Researcher: A lysine on one of the target's strands stands out at this site, because all three of the nanobody's binding loops meet around it. The target is a Phage-Barnase-EndoU-ColicinE5/D-RelE like nuclease 2 domain-containing protein, possibly just one domain of it.

Its sequence is: MNVVISKNRVPIRLTDERWVHITEEHSEMAGYYFEILETIENPEVIYKGREGEFIAVKEIEKSKYIVVIYKETSKEDGFVITSFLTKRKKQLERRPKIWEK

The starting nanobody is: QVQLQESGGGLVQPGSSLRLSCAASGFTLEEYFMHWVRQAPGKGPEWVSIITPGQGLTNYATSVKGRFSISRDNPSKTLYLQMNSLRPEDSAVYYCARNFYMLSSDYGLYGDDYRGQGTQVTVSS

Co-folded model of the target and the binder:
Amino acid sequence: MNVVISKNRVPIRLTDERWVHITEEHSEMAGYYFEILETIENPEVIYKGREGEFIAVKEIEKSKYIVVIYKETSKEDGFVITSFLTKRKKQLERRPKIWEK
Amino acid sequence: QVQLQESGGGLVQPGSSLRLSCAASGFTLEEYFMHWVRQAPGKGPEWVSIITPGQGLTNYATSVKGRFSISRDNPSKTLYLQMNSLRPEDSAVYYCARNFYMLSSDYGLYGDDYRGQGTQVTVSS
Repeated sequence: MNVVISKNRVPIRLTDERWVHITEEHSEMAGYYFEILETIENPEVIYKGREGEFIAVKEIEKSKYIVVIYKETSKEDGFVITSFLTKRKKQLERRPKIWEK
Repeated sequence: QVQLQESGGGLVQPGSSLRLSCAASGFTLEEYFMHWVRQAPGKGPEWVSIITPGQGLTNYATSVKGRFSISRDNPSKTLYLQMNSLRPEDSAVYYCARNFYMLSSDYGLYGDDYRGQGTQVTVSS
């Protein structure tokens, strides 16, 4: 289990259980464990999800984006919900932007 | 129980400044995403600004960035929107909202139980 500090200064945990879930649901994520953490720490943009999730996005290759969805449960704790790769970030661009580079 | 009440709107000339206030009751202001949203006549709602729980990161719609500033005062349970360099296209009813959610489908508007009656801002030469 590893922890990174979000842009909102909250420690975000990537638990072993969530990592197993991510790779089971999004097999393309196998090998991107540390990229998930790096995207939380150094995103290009963060959008707000419907229930207050943080949706961090970073381009990792031309027109290929890593999306990391995480929740901040308090000022002192948060956790990764899920992550996936996408070529289509336009669907996210209509969400409120919490943060942008 | 949750209540939000906006104030501070008015009729002003282009280039003027206004500060909107949003009095919150029934919840702890700093524990929620807070937003400013505006709606011009005959138009759908437009998200204007956001402040996050806790640390209070802020962001703005492109149309107001650099001119508007969101802030909150947690002891007084008050959210603010400082609006500078006002333009006629800023004319709208302004609402503060808790945990506002809007997509192109507008389904986030159905959670507006947590917004006030709004305050009218009219910018006219």

How do they fit together?

Modeller: Every structure and outcome here is computed, and none is an experimental measurement. Numbering runs sequentially along each chain and follows no antibody scheme.

That lysine is target K48. Binder F33, H35 and I50 lie against it, while binder N99 and the backbone of F100 hydrogen-bond to it. CDR2 also reaches the target's N8 loop and its stretch from K97 to E100. Salt bridges join binder E30 to target K75 and binder K65 to target E100. Each round is compared with the parent, meaning the best design so far.

Researcher: What does Q55R, in CDR2, do?

Modeller: Computed binding goes down sharply. The glutamine rests against target N8 and R9, whereas the arginine variant has no reliable predicted placement. A longer, positive side chain may be unwelcome beside R9, though that is an inference.

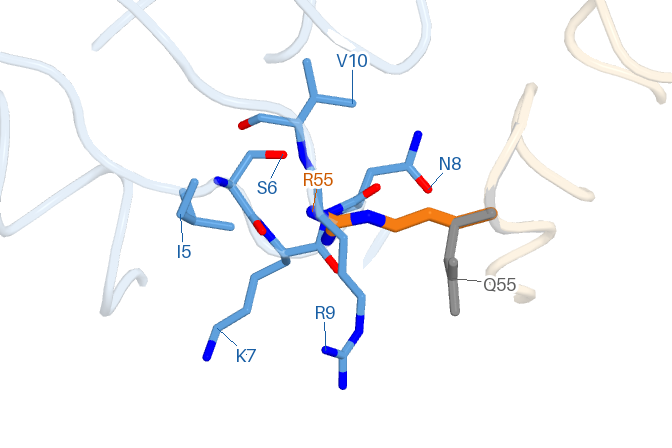
Q55R overlaid on the parent's pose, with the old side chain gray, the new one orange and target residues, including N8 and R9, blue. The close-ups each come from a single predicted structure, whose polar contacts are dashed; some don't hold up in repeat predictions, and the text doesn't count them.

Researcher: And F100Y, in CDR3?

Modeller: It ranks about level with the parent, which is kept. Either residue hydrogen-bonds to target K48 through its backbone, so the added hydroxyl plausibly has little to contribute.

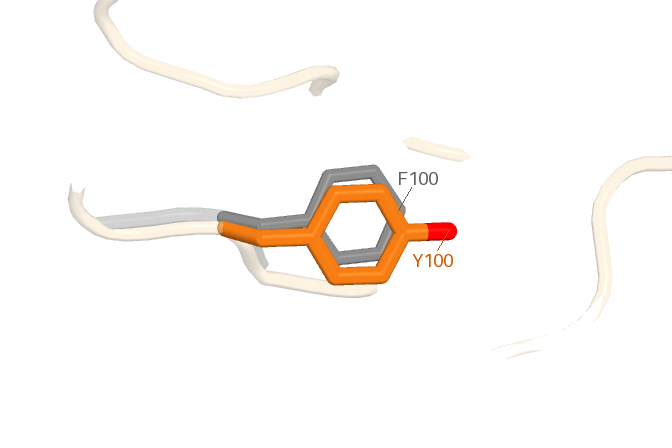
F100Y, with no target residue near enough to be drawn.

Researcher: How does T52H fare in CDR2?

Modeller: It scores far below the parent. Threonine hydrogen-bonds to target N8, and with histidine the complex can't be modelled with confidence. Histidine can form hydrogen bonds too, but its ring may need more room than this spot offers.

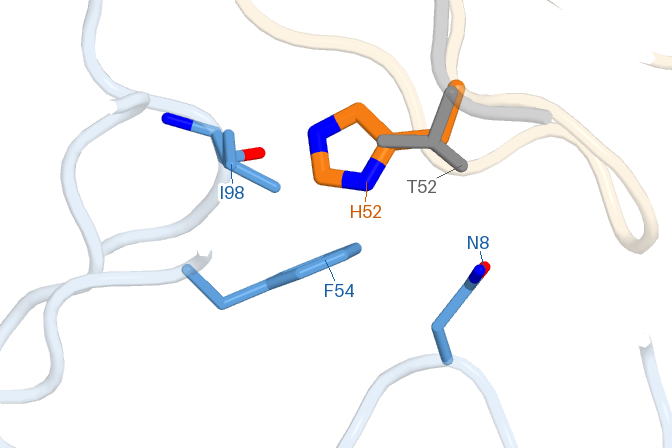
T52H superimposed on the parent's pose, near target N8, F54 and I98.

Researcher: What about F33L, in CDR1?

Modeller: That underperforms badly in silico. The phenylalanine lies against target K48, G52, F54 and I98, a largely nonpolar surface if you include the lysine's hydrocarbon stem. Leucine yields no dependable arrangement, suggesting that hydrophobicity alone can't replace the broad, flat ring.

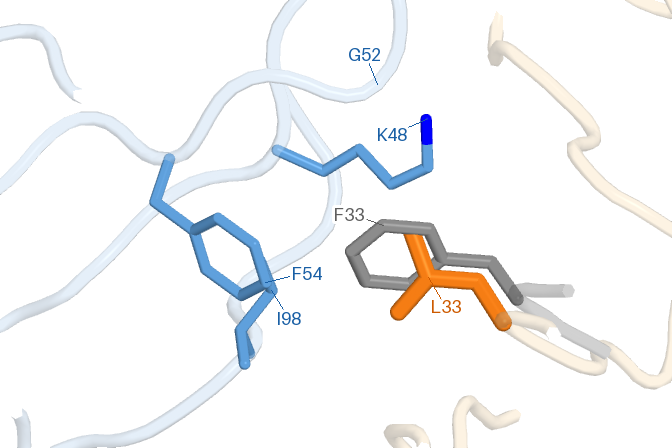
F33L beside target K48, G52, F54 and I98.

Researcher: Back in CDR2, how does Q55N compare?

Modeller: It ranks much lower. Asparagine keeps the amide but is one carbon shorter, and the fit against target N8 and R9 gives way to an uncertain placement. Charge can't explain both this and the arginine result, so glutamine's reach may matter as well.

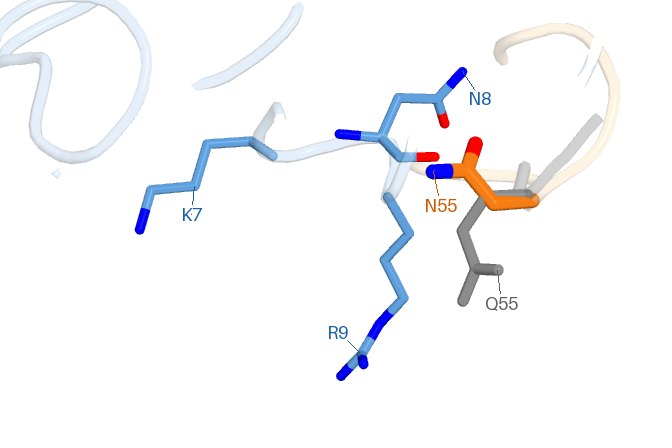
Q55N laid over the parent's pose, with target K7, N8 and R9.

Researcher: What happens with I50M, at the start of CDR2?

Modeller: It is far inferior by the score. Isoleucine touches target K48 and I98, and the methionine variant finds no convincing position on the target. A compact, branched side chain probably fills this space better than a long, flexible one.

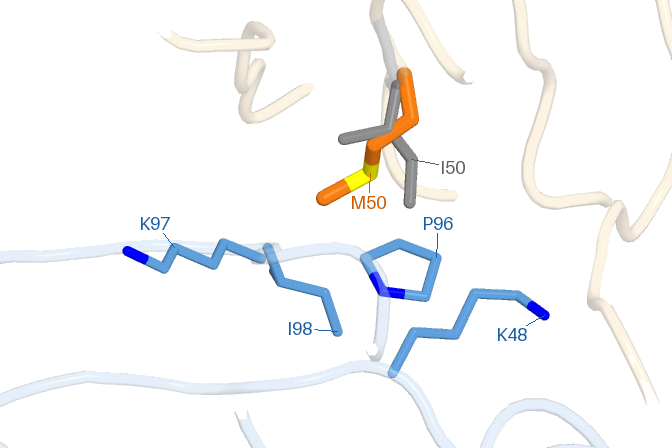
I50M on the parent's pose, near target K48, P96, K97 and I98.

Researcher: And N59Y, at the other end of that loop?

Modeller: Computed binding drops steeply. Asparagine hydrogen-bonds to target E100 and the backbone of target K97, while lying against K97 and I98. The tyrosine variant can't be placed reliably, perhaps because a bulky ring can't reproduce those short polar links.

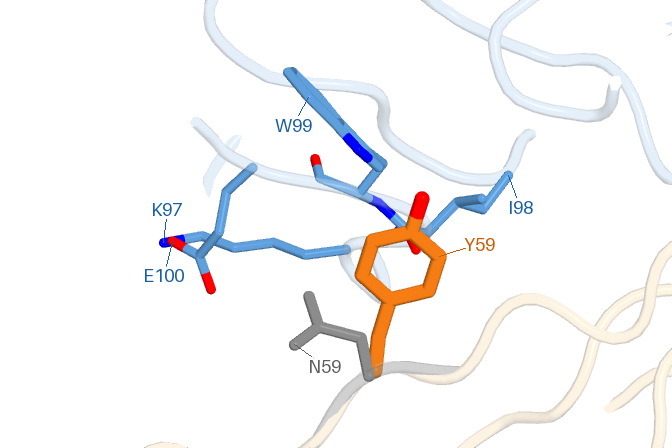
N59Y overlaid on the parent's pose, along target K97 to E100.

Researcher: What does F33W give in CDR1?

Modeller: A design that scores well below the parent. Tryptophan is still aromatic, yet no trustworthy complex replaces phenylalanine's fit against target K48, G52, F54 and I98. The larger ring system may crowd that surface.

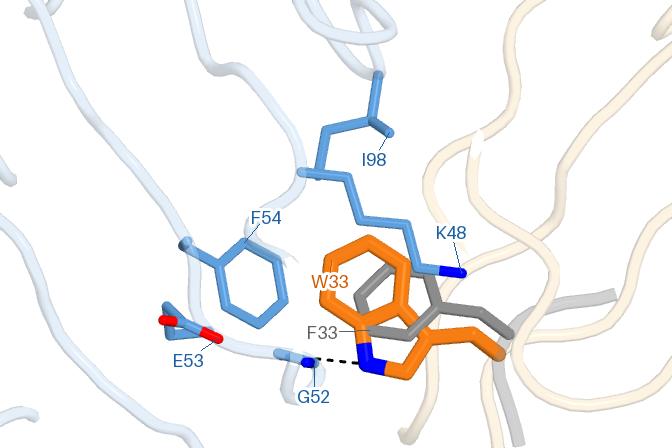
F33W with target K48, G52, E53, F54 and I98.

Researcher: And F33G at the same position?

Modeller: It also ranks far lower. Glycine removes the side chain covering that patch, and the binding mode becomes uncertain. Taken with leucine and tryptophan, this points to a need for phenylalanine's particular size and shape.

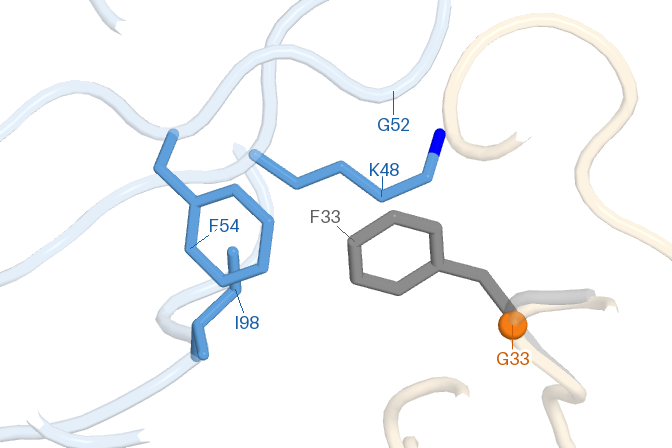
F33G superimposed on the parent's pose, facing target K48, G52, F54 and I98.

Researcher: How about H35W, also in CDR1?

Modeller: It underperforms heavily in silico. Histidine sits against target K48, while the tryptophan variant has no well-defined placement. With several binder residues already around that lysine, there may be no room for more bulk.

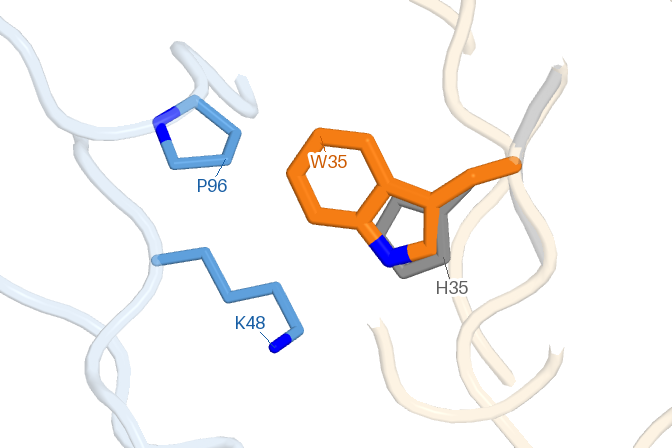
H35W on the parent's pose, next to target K48 and P96.

Researcher: Where does L57Q, in CDR2, rank?

Modeller: Much lower than the parent. Leucine nestles against target K7, N8 and W99, and glutamine leaves the predicted complex in doubt. A polar amide is likely a poor substitute for hydrocarbon beside the tryptophan ring.

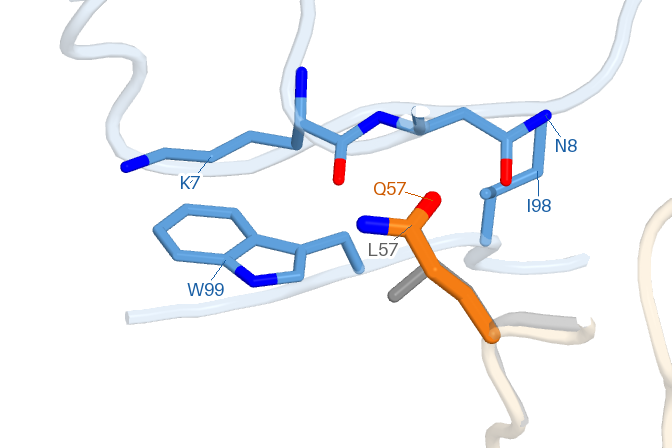
L57Q laid over the parent's pose, with target K7, N8, I98 and W99.

Researcher: Returning to CDR1, what does H35A do?

Modeller: Computed binding goes down a long way. Alanine lacks the ring that meets target K48, and no credible arrangement emerges. Since both enlarging and shrinking this residue cost so much, histidine's intermediate size, and possibly its polarity, seems to suit the spot.

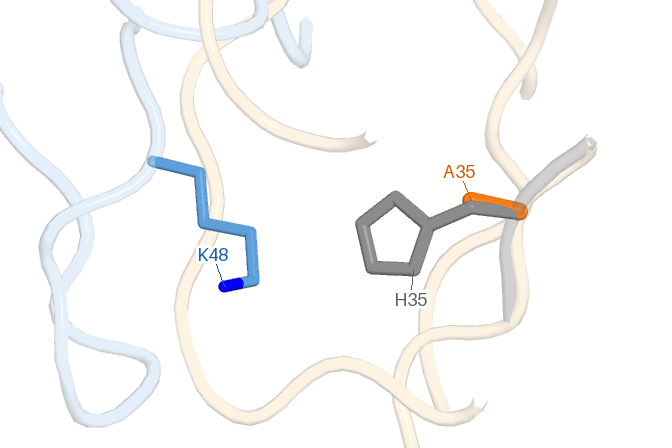
H35A overlaid on the parent's pose, beside target K48.

Researcher: What of S104Y, in CDR3?

Modeller: It scores below the parent, though the loss is less severe. Serine lies against target R94. Tyrosine can stack on arginine in principle, but this variant's placement is unreliable, so the contacts don't settle the cause. The starting design is still the parent.

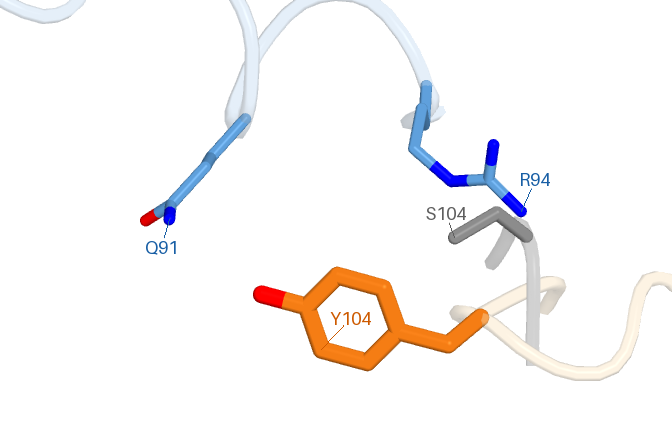
S104Y near target Q91 and R94.

Researcher: How does G54Y, in CDR2, turn out?

Modeller: Computed binding goes up sharply, and this becomes the parent. Glycine only grazes target K75, whereas tyrosine lies against it. An aromatic face suits a lysine's long stem, which may explain the gain.

There are losses elsewhere: binder E30's salt bridge to target K75, binder P53's backbone hydrogen bond to target N8, and binder Q55's contact with target R9. The new fit apparently outweighs them.

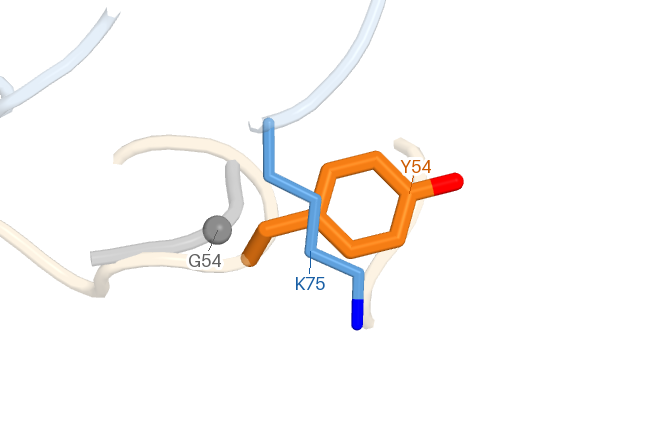
G54Y beside target K75.

Researcher: With G54Y carried forward, what does Q55R do in this round?

Modeller: It is inferior to the new parent by the score. Glutamine here touches target N8. Arginine reaches target N8, R9 and K75 and hydrogen-bonds to the backbones of R9 and K75, but it also brings its positive charge close to R9. Repulsion may cost more than the added contacts return, consistent with the earlier arginine result. Glutamine stays.

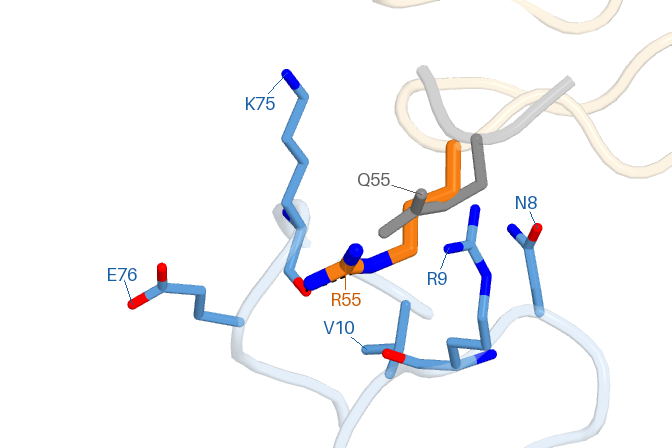
Q55R among target N8, R9, V10, K75 and E76.

Researcher: And T52V, in the same loop?

Modeller: It outperforms the parent in silico and is carried forward. Valine has nearly threonine's shape, with a methyl in place of the hydroxyl. It gives up the hydrogen bond to target N8 and instead fits against target N8, F54 and I98. Meanwhile, binder L57 gains a backbone hydrogen bond to target N8, and binder Q55 gains contact with target K75.

Alongside the histidine result, this suggests a tight, mostly nonpolar space, with N8 able to find a polar partner elsewhere.

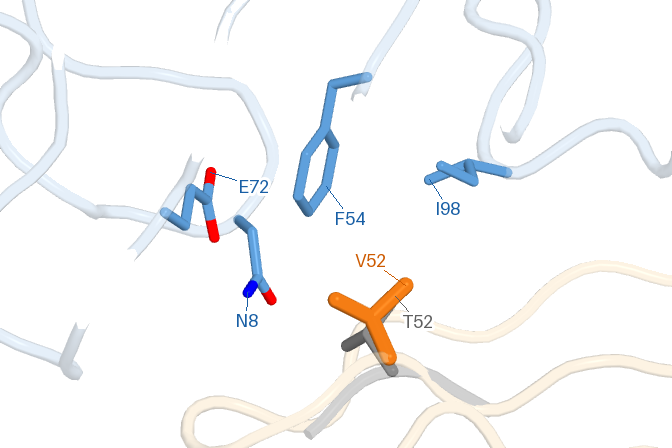
T52V with target N8, F54, E72 and I98.

Researcher: What does the CDR2 mutation N59Q do to that parent?

Modeller: The variant ranks far lower and is dropped. Glutamine still touches target K97 and I98, but loses asparagine's hydrogen bond to the K97 backbone. Binder framework residue W47 also loses contact with target P96 and K97, as does binder I50 with target K48, although binder Q55 regains target R9. The extra carbon seems to misplace the amide and disturb the neighbouring fit.

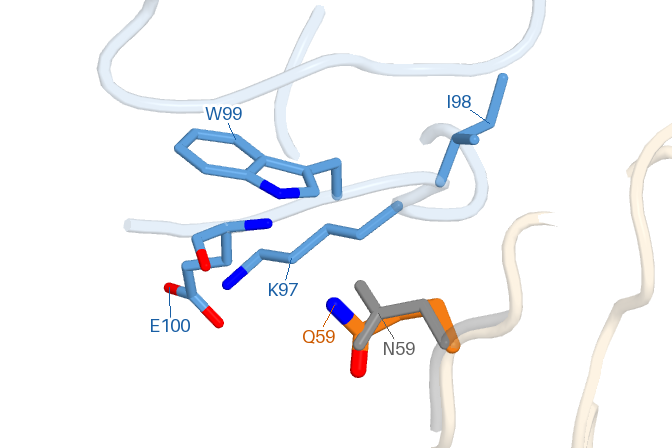
N59Q along target K97, I98, W99 and E100.

Researcher: Which design ranks highest overall?

Modeller: The one carrying T52V/G54Y. It scores far above the start, and its interface is predicted with moderate confidence.

Its sequence is: QVQLQESGGGLVQPGSSLRLSCAASGFTLEEYFMHWVRQAPGKGPEWVSIIVPYQGLTNYATSVKGRFSISRDNPSKTLYLQMNSLRPEDSAVYYCARNFYMLSSDYGLYGDDYRGQGTQVTVSS

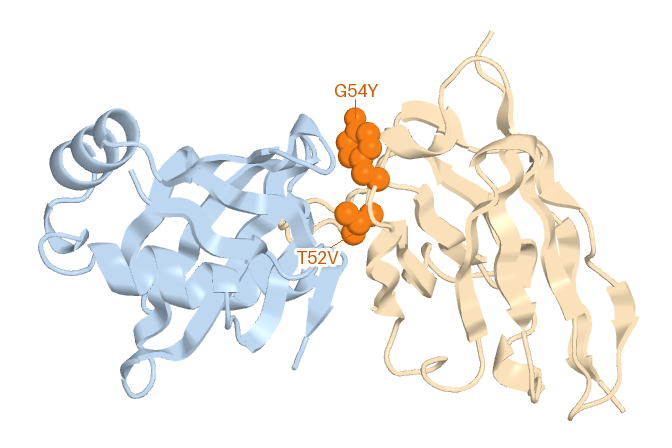
The whole final complex, with the target pale blue, the binder pale orange and the T52V/G54Y side chains as orange spheres.

Researcher: So what does this target want from a binder?

Modeller: The predictions favor a closely fitted core of binder F33, H35 and I50 around target K48, with F33 and I50 also covering target I98. Every replacement tried there ranks far lower. In CDR2, they favor a small, branched, nonpolar valine at 52 facing target F54 and I98, and a tyrosine at 54 against target S74 and K75. They also favor a neutral glutamine at 55, a hydrophobic leucine at 57 beside target W99, and asparagine's short amide at 59 for the target K97 backbone.

Binder position 100 makes its contact through the backbone and accepts either phenylalanine or tyrosine. The final model also has salt bridges from binder K65 to target E100 and binder D106 to target R94, but no round tests them.

In the binder, the predictions argue against extra bulk at 33, 35, 52, 59 and 104, trimming 33, 35 or 55, methionine at 50, and a polar amide at 57. They also disfavor arginine at 55, next to target R9, even when it adds contacts.